The target is a bacterial glutathione peroxidase, from a family of enzymes that reduce peroxides. Its binding site consists mostly of loops, which mix hydrophobic side chains, charged groups and exposed backbone.

Target sequence: MTTLSDFTLPLLDGTPQSLAAYEGKLVLIVNTASKCGLTPQYEGLEALWRTYRDKGLVVLGFPCNQFMGQEPGSAEEIAEFCSITYDVSFPLFAKIDVNGADQSPLYAWLKASAPGILGTEAIKWNFTKFLIGRDGTVLERFGPEVLPADIAGPIEKAL

Starting design, a helical minibinder of 82 residues: SKERGELIELYILIDFYLKIDAKPEYFRSDAMNFVDKAHELGVITKEQAEEIKRNYENMSLEEIRKLLEKIKERAKELIKQL

Structure prediction before any mutation:
């Protein structure tokens, strides 16, 4: 059975990161963008990370340019923006595709494991979230309309 | 159906955007994502989508909000038919 531990992706700095490093942790995966009306959700994501990191949560950000071209910057530009504007301290990964022929295998797995409404698997917008259980299986998908603060309940239940 | 699911998700996301304080400098461009999806799903015509995309940078935030309300209501009508 495929789990989160089966994937390796580059961090924003290019360093390969096996997701097996997060074995035993509750993992929140989010596709992100710097130039979106929803970009302020970074603030809530950081708050979740800081509140729950000592209880076994990790938040993983995956920059994505597929929605209106709202993540056009280089890795360095993205890192600088996130650090300076939102004080992001959770891991950020290299920019990926989440839909289409060149989508990340991670996102193909996430979408198949927790499809949207009536089987609409495609990621619909920036700031879609997936909650991964401590055993590395996908527990739940949250659309962009579910604010980070509203995921605290599901996080507490899964901790 | 998958088509019905797509319309529901469009409706939900537009309704959310109309209720929050999305970052104003990106609100018009964000809204064009919904215009594109609305055209794809048959909520508006190609001609309507093209006209909107030609003019959106000159539309006020209130005009964009009224546009999104209309798209939301049309999507709701189509959902009822499916």
């Amino acid at each position: 059975m495929t789990t989160l531990s089966d994937f390796t992706l580059p961090l924003l700095d290019g360093t390969p990161q096996s997701l097996a490093a997060y074995e035993g942790k509750l993992v929140l995966i989010v596709n992100t963008a710097s130039k979106c009306g929803l970009t302020p959700q970074y603030e809530g994501l950081e708050a979740l990370w800081r509140t729950y990191r000592d209880k076994g949560l990790v938040v993983l950000g995956f920059p994505c340019n597929q929605f209106m071209g709202q993540e056009p910057g280089s890795a360095e530009e993205i890192a600088e923006f996130c650090s300076i504007t939102y004080d992001v301290s959770f891991p950020l990964f290299a920019k990926i595709d989440v839909n289409g022929a060149d989508q990340s295998p991670l996102y193909a797995w996430l979408k198949a494991s927790a499809p949207g409404i009536l089987g609409t698997e495609a990621i619909k917008w920036n700031f879609t979230k997936f909650l991964i259980g401590r055993d590395g299986t996908v527990l739940e998908r949250f659309g962009p309309e579910v604010l980070p603060a509203d995921i605290a309940g599901p996080i507490e239940k899964a901790l | 159906s998958k088509e019905r699911g797509e319309l529901i998700e469009l409706y939900i996301l537009i309704d959310f955007y109309l209720k929050i304080d999305a970052k104003p400098e990106y609100f018009r461009s964000d809204a064009m994502n919904f215009v594109d999806k609305a055209h794809e799903l048959g909520v508006i015509t190609k001609e309507q989508a093209e006209e909107i995309k030609r003019n959106y940078e000159n539309m006020s935030l209130e005009e964009i909000r009224k546009l999104l309300e209309k798209i939301k209501e049309r999507a709701k009508e189509l959902i009822k038919q499916l």

All structures and binding effects here are computed and would need experiments to confirm them. Each trial alters the running best, initially the starting design. Mutated residues belong to the binder, and the partners they touch belong to the target.

## Trial 1

Problem: Tyr17 in helix 1 and Asn33 in helix 2 both rest against target Trp125. What do Y17I and N33I do?

Solution: The design ranks far lower, with no reliable binding pose. Branched, nonpolar isoleucines may fit poorly around Trp125, though either mutation could be responsible.

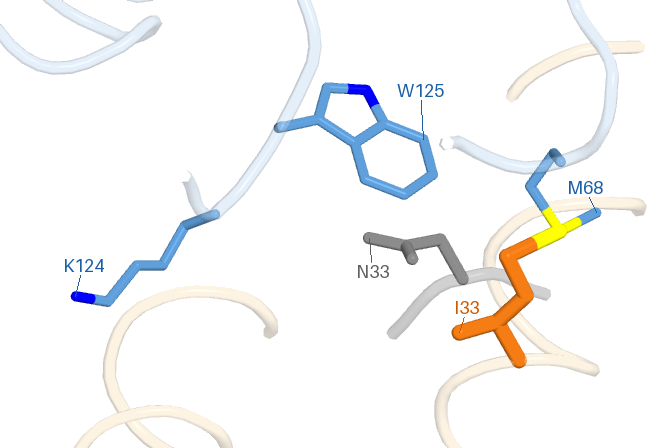
N33I with target Met68, Lys124 and Trp125; close-ups show old side chains gray, new ones orange and target residues blue. Throughout, dashed lines are the polar contacts of just the one model drawn; some don't hold up in repeat predictions, and the text doesn't count them.

## Trial 2

Problem: Loop residue Ile20 grazes target Leu38, and Met32 in helix 2 meets target Met68. How do I20P and M32G fare?

Solution: The predicted loss is large, and the binder's placement becomes uncertain. Glycine removes a packing side chain and may loosen the helix, while proline may distort the loop.

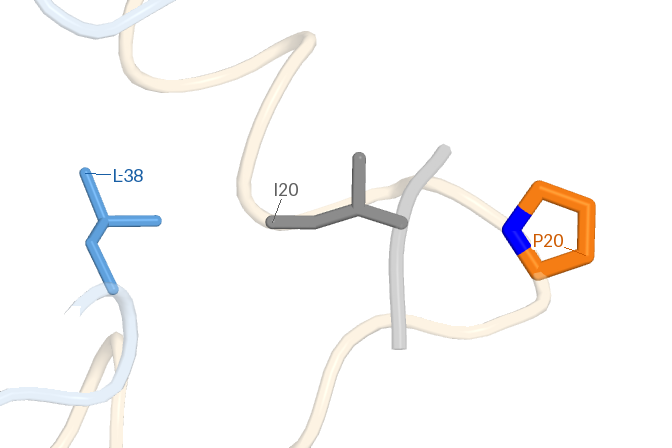
I20P overlaid on the earlier pose, with target Leu38.

## Trial 3

Problem: In helix 1, Glu9 touches target Ile117, hydrogen-bonds to Thr120 and forms a salt bridge with Lys124. Ile12 contacts target Glu145. What follows from E9L and I12H?

Solution: Binding is predicted to be much weaker, and no dependable complex emerges. Leucine cannot make either of glutamate's polar interactions, a plausible cause, though His12 may contribute.

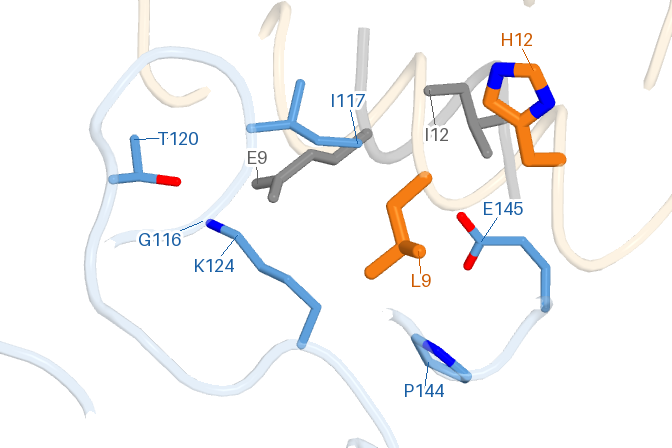
E9L and I12H with target Ile117, Thr120, Lys124 and Glu145.

## Trial 4

Problem: Phe16 in helix 1 lies against target Leu38, Glu145 and Leu147, and Tyr17 against Trp125. What about F16L and Y17R?

Solution: The variant ranks far lower and lacks a trustworthy pose. Leucine may underfill the space the phenyl ring occupies, but its effect cannot be separated from arginine's.

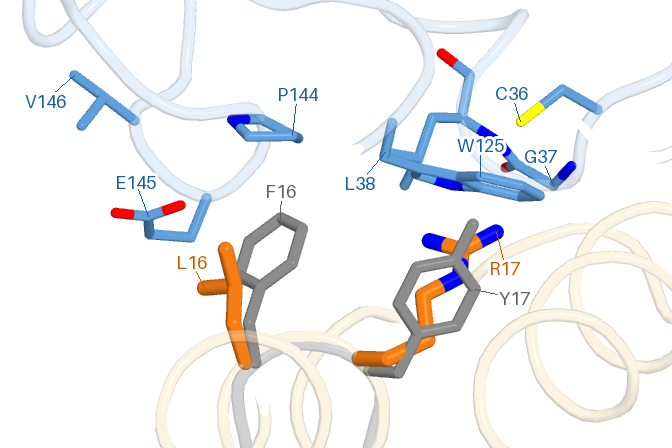
F16L and Y17R overlaid on the earlier pose, with target Leu38, Trp125 and Glu145.

## Trial 5

Problem: Ala49 and Glu57 in helix 3 make no lasting contact with the target. How do A49L and E57D compare?

Solution: The design ranks higher and becomes the running best. Neither new residue engages the target, although binder Glu6 now reaches target Lys124. The contacts offer no direct explanation; a shift in helix packing is possible.

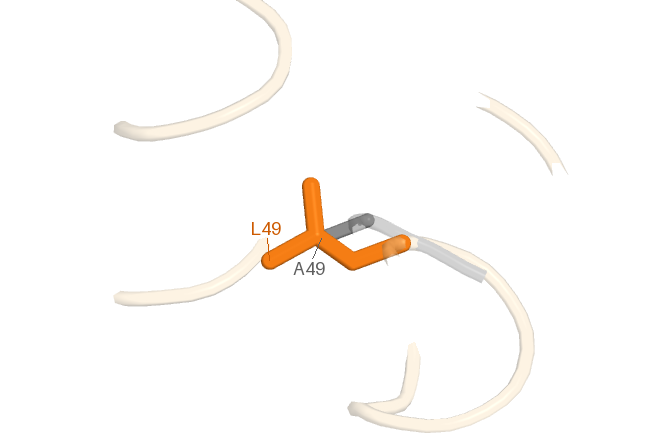
A49L, with no target residue near enough to draw.

## Trial 6

Problem: Glu9 pairs with target Lys124, while Leu13 in helix 1 sits against target Trp125 and Pro144. What do E9K and L13D do?

Solution: They are predicted to impair binding severely, leaving the pose unresolved. Binder Lys9 probably repels target Lys124, and aspartate would be costly to bury between two rings.

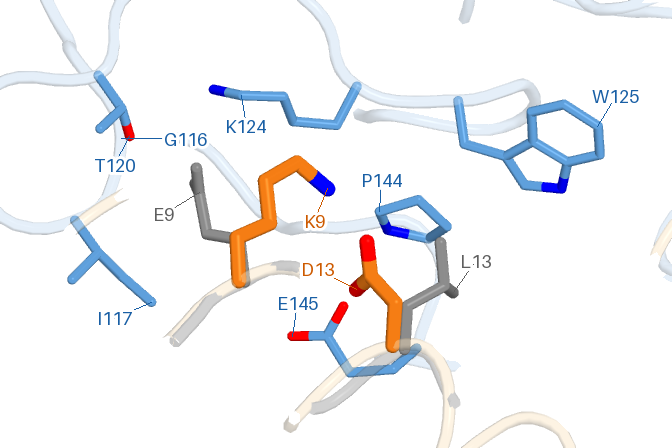
E9K and L13D overlaid on the earlier pose, with target Lys124, Trp125 and Pro144.

## Trial 7

Problem: Tyr17 now touches target Leu38 and hydrogen-bonds to Trp125. Tyr26 in helix 2 covers target Lys35 and Cys36. How do Y17L and Y26N fare?

Solution: The result is a large predicted loss, with no convincing placement. Small, polar asparagine may cover that loop poorly, though both tyrosines disappear together.

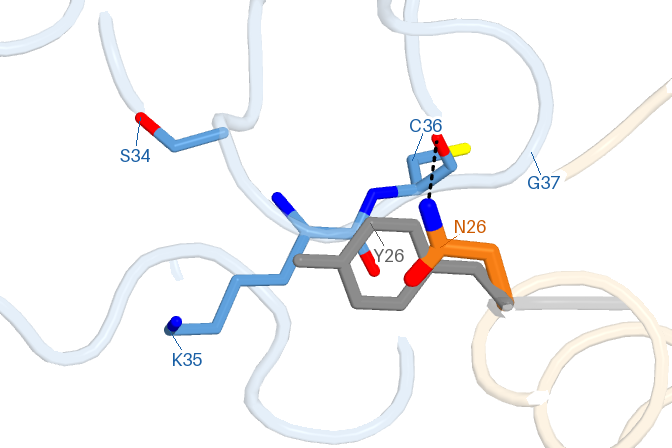
Y26N with target Lys35 and Cys36.

## Trial 8

Problem: Leu13 contacts target Trp125 and Pro144. Asp30 in helix 2 also touches Trp125 and hydrogen-bonds to target Gln70 and the Gly37 backbone. What comes of L13H and D30Q?

Solution: The design ranks far lower, and its contacts cannot be assigned reliably. Longer, neutral glutamine may disrupt the hydrogen bonds, and histidine may be too polar for leucine's place.

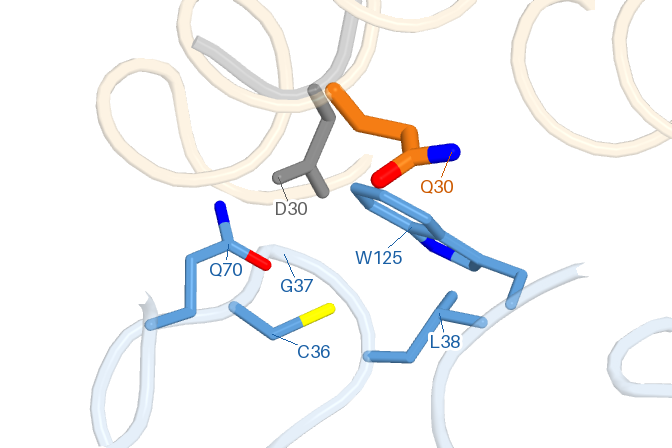
D30Q overlaid on the earlier pose, with target Gly37, Gln70 and Trp125.

## Trial 9

Problem: In helix 2, Asn33 touches target Met68 and Trp125, while Lys37 has no consistent partner. What do N33H and K37R do?

Solution: The variant is predicted to bind more tightly, and both mutations carry forward. His33 keeps both contacts and adds a hydrogen bond to the backbone of target Lys124, a residue Arg37 only grazes. Binder Glu6 turns its Lys124 contact into a salt bridge, and binder Lys2 meets target Gly119. Histidine's ability to pack and hydrogen-bond at once plausibly helps, but it is not tested alone.

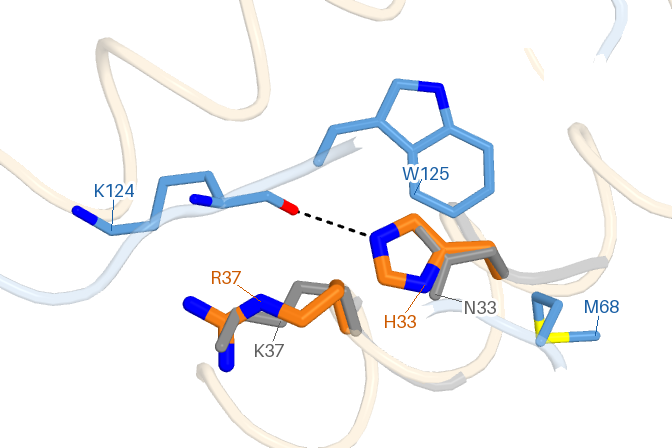
N33H and K37R with target Met68, Lys124 and Trp125.

## Trial 10

Problem: Tyr17 contacts target Leu38 and hydrogen-bonds to Trp125, while Asp36 in helix 2 skims target Met68. What about Y17E and D36L?

Solution: A predicted gain makes this the running best. Glu17 only brushes Leu38, but Leu36 settles against Met68, and binder Phe34 against Trp125. Binder Glu9 loses a hydrogen bond to the target's Ile117 backbone. The added hydrophobic packing may outweigh the losses, and Tyr17 appears dispensable here.

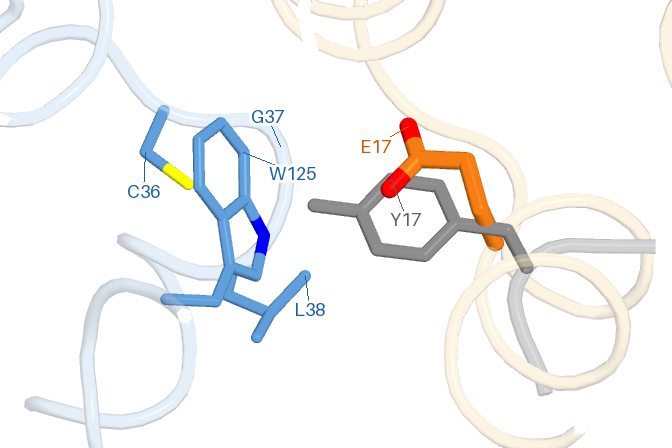
Y17E with target Leu38 and Trp125.

## Trial 11

Problem: Phe16 meets target Leu38, Glu145 and Leu147, and Phe34 in helix 2 meets target Trp125. How do F16Y and F34V compare?

Solution: The design ranks lower. Tyr16 keeps those contacts and adds a hydrogen bond to target Gln41, but Val34 loses Trp125, and binder Leu13 shifts from target Pro144 to Trp125. Losing the aromatic contact may cost more than the new bond returns.

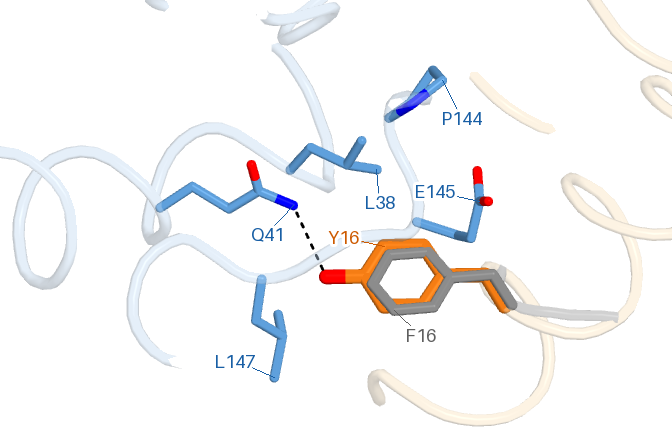
F16Y with target Leu38, Gln41, Glu145 and Leu147.

## Trial 12

Problem: With Phe16 still against target Leu38, Glu145 and Leu147, and Phe34 against Trp125, what do F16W and F34Y do?

Solution: The variant is predicted to bind far more weakly. Trp16 loses Leu38, while Tyr34 keeps Trp125 and adds a hydrogen bond to it. Tryptophan may be the wrong shape, but the contacts do not explain so large a drop.

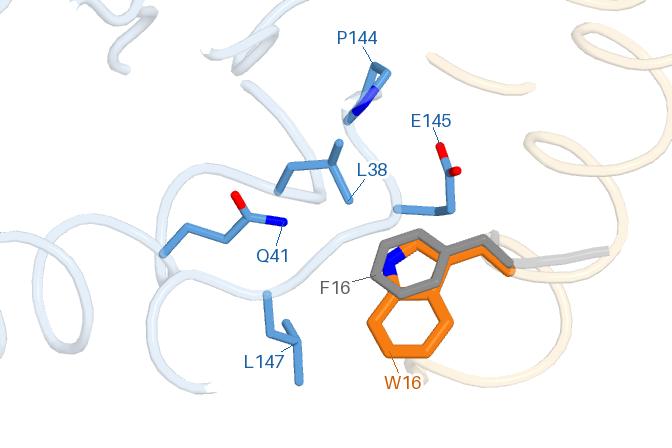
F16W with target Leu38, Glu145 and Leu147.

## Trial 13

Problem: Glu9 forms a salt bridge with target Lys124, and Asp30 hydrogen-bonds to target Gly37 and Gln70. What follows from E9Q and D30A?

Solution: They are predicted to impair binding. Gln9 retains its packing and its hydrogen bond to target Thr120, but not the salt bridge. Ala30 loses both hydrogen bonds, and binder Phe34 and Leu36 lose their packing. The acidic residues may therefore help seat the wider interface.

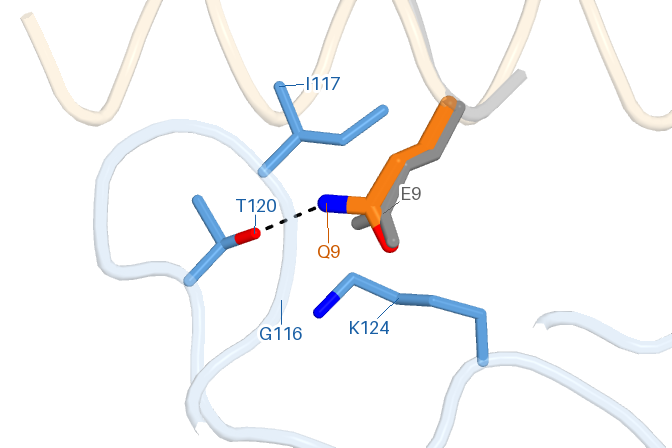
E9Q with target Ile117, Thr120 and Lys124.

## Trial 14

Problem: Gly5 in helix 1 skims target Ile117, Leu118 and Thr120, while Glu9 engages Ile117, Thr120 and Lys124. How do G5D and E9Y fare?

Solution: The outcome is a predicted loss. Both new residues touch Leu118, and Tyr9 hydrogen-bonds to target Glu145, but the salt bridge and Thr120 bond vanish. Binder Lys2, Arg4 and Ile8 lose their packing, and binder Arg37 sits near target Lys124. A looser hold on this loop and repulsion between like charges probably contribute.

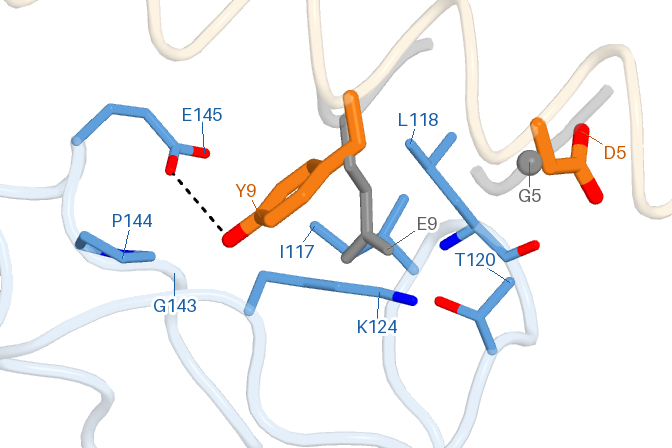
E9Y and G5D with target Leu118, Thr120, Lys124 and Glu145.

## Trial 15

Problem: Loop residue Ala22 touches target Gly37, while Gln48 in helix 3 has no regular partner. What do A22S and Q48E do?

Solution: The design ranks about the same, so the running best stands. Ser22 preserves the contact, presumably because it is also small, and Glu48 stays off the interface.

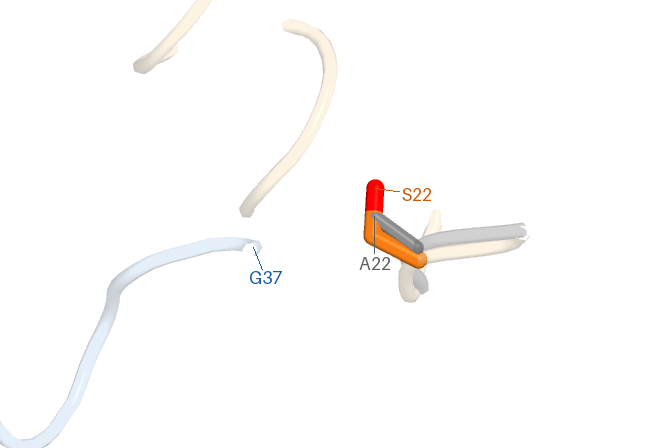
A22S with target Gly37.

## Trial 16

Problem: Glu6 in helix 1 contacts target Thr120 and forms a salt bridge with Lys124. Ile20 grazes target Gly37 and Leu38. What about E6S and I20V?

Solution: Predicted binding is essentially unchanged, and neither mutation is kept. Ser6 only brushes Thr120, and Val20 keeps the same light contacts. The lost salt bridge may be expendable because binder Glu9 already pairs with Lys124.

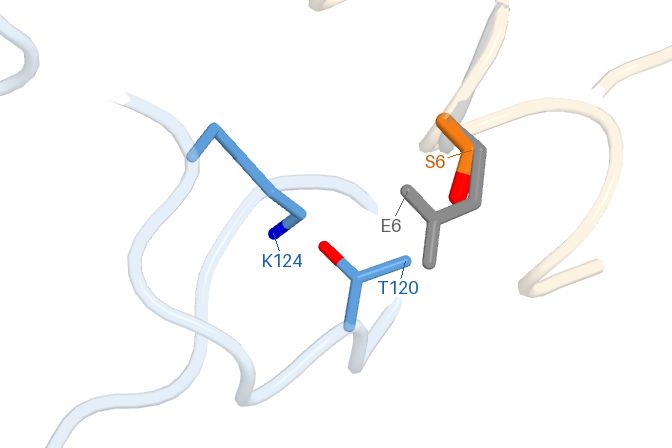
E6S with target Thr120 and Lys124.

## Trial 17

Problem: Ile20 lightly touches target Gly37 and Leu38, and Tyr26 covers target Lys35 and Cys36. How do I20L and Y26L compare?

Solution: The variant ranks roughly level and is not adopted. Leu20 rests on Gly37 as binder Ala22 loses that contact. Leu26 keeps both partners, suggesting that hydrophobic bulk matters more here than an aromatic ring.

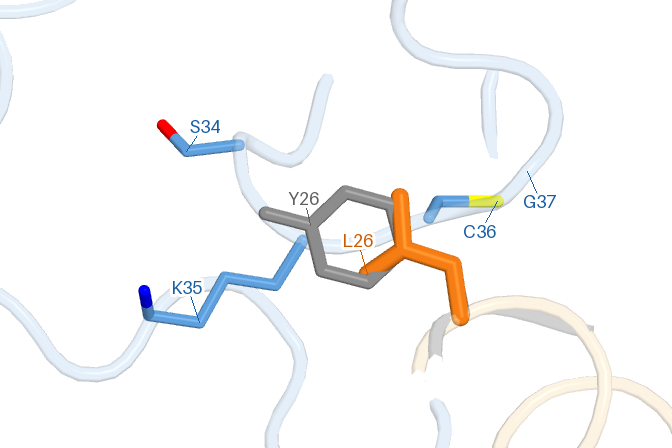
Y26L with target Lys35 and Cys36.

## Trial 18

Problem: Leu13 contacts target Pro144, and Phe16 contacts target Leu38, Glu145 and Leu147. What do L13Y and F16W do?

Solution: The design is predicted to bind more weakly. Tyr13 keeps Pro144 and reaches target Lys124, against which binder Glu9 no longer packs. Trp16 again loses Leu38. Either larger ring may crowd its surroundings.

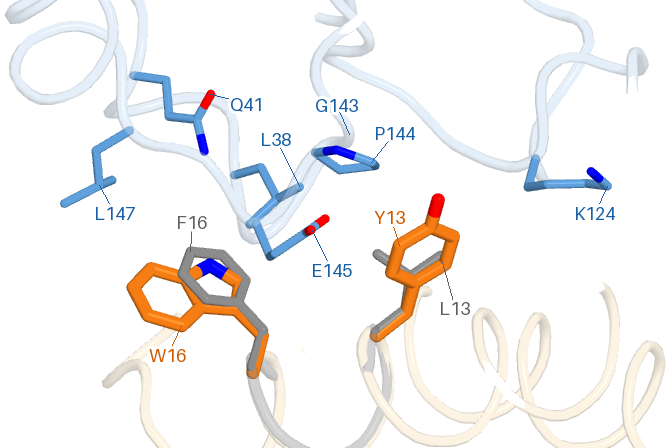
F16W and L13Y with target Leu38, Lys124, Pro144 and Leu147.

## The overall best

The design from trial 10 ranks far higher than the start and has a confidently predicted interface. It carries Y17E, N33H, D36L, K37R, A49L and E57D.

Final sequence: SKERGELIELYILIDFELKIDAKPEYFRSDAMHFVLRAHELGVITKEQLEEIKRNYDNMSLEEIRKLLEKIKERAKELIKQL

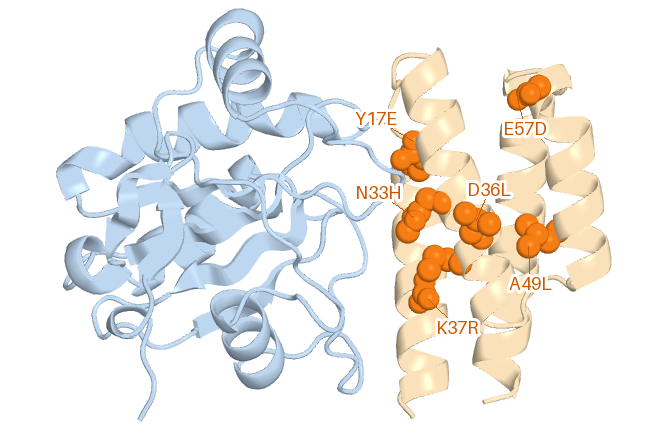
The final complex, with the target pale blue, the binder pale orange and side chains that differ from the start as orange spheres.

Because the mutations come in pairs, preferences at single positions are inferences. On binder helix 1, the predictions favor glutamate at 9 for target Thr120 and Lys124, leucine at 13 for target Pro144, and phenylalanine at 16 to span target Leu38, Glu145 and Leu147.

On helix 2, they favor a sizeable hydrophobic group at 26 and aspartate at 30, bonding to target Gly37 and Gln70. Around target Met68 and Trp125, they favor the binder's hydrophobic Met32, Phe34 and Leu36, together with His33, which also bonds to the target backbone.

Binder positions 6, 17, 20 and 22 accept some substitutions. The predictions argue against removing the charges at 9 and 30, making 13 polar, resizing Phe16, or introducing proline at 20 together with glycine at 32. They also disfavor gaining a hydrogen bond at the expense of existing hydrophobic packing.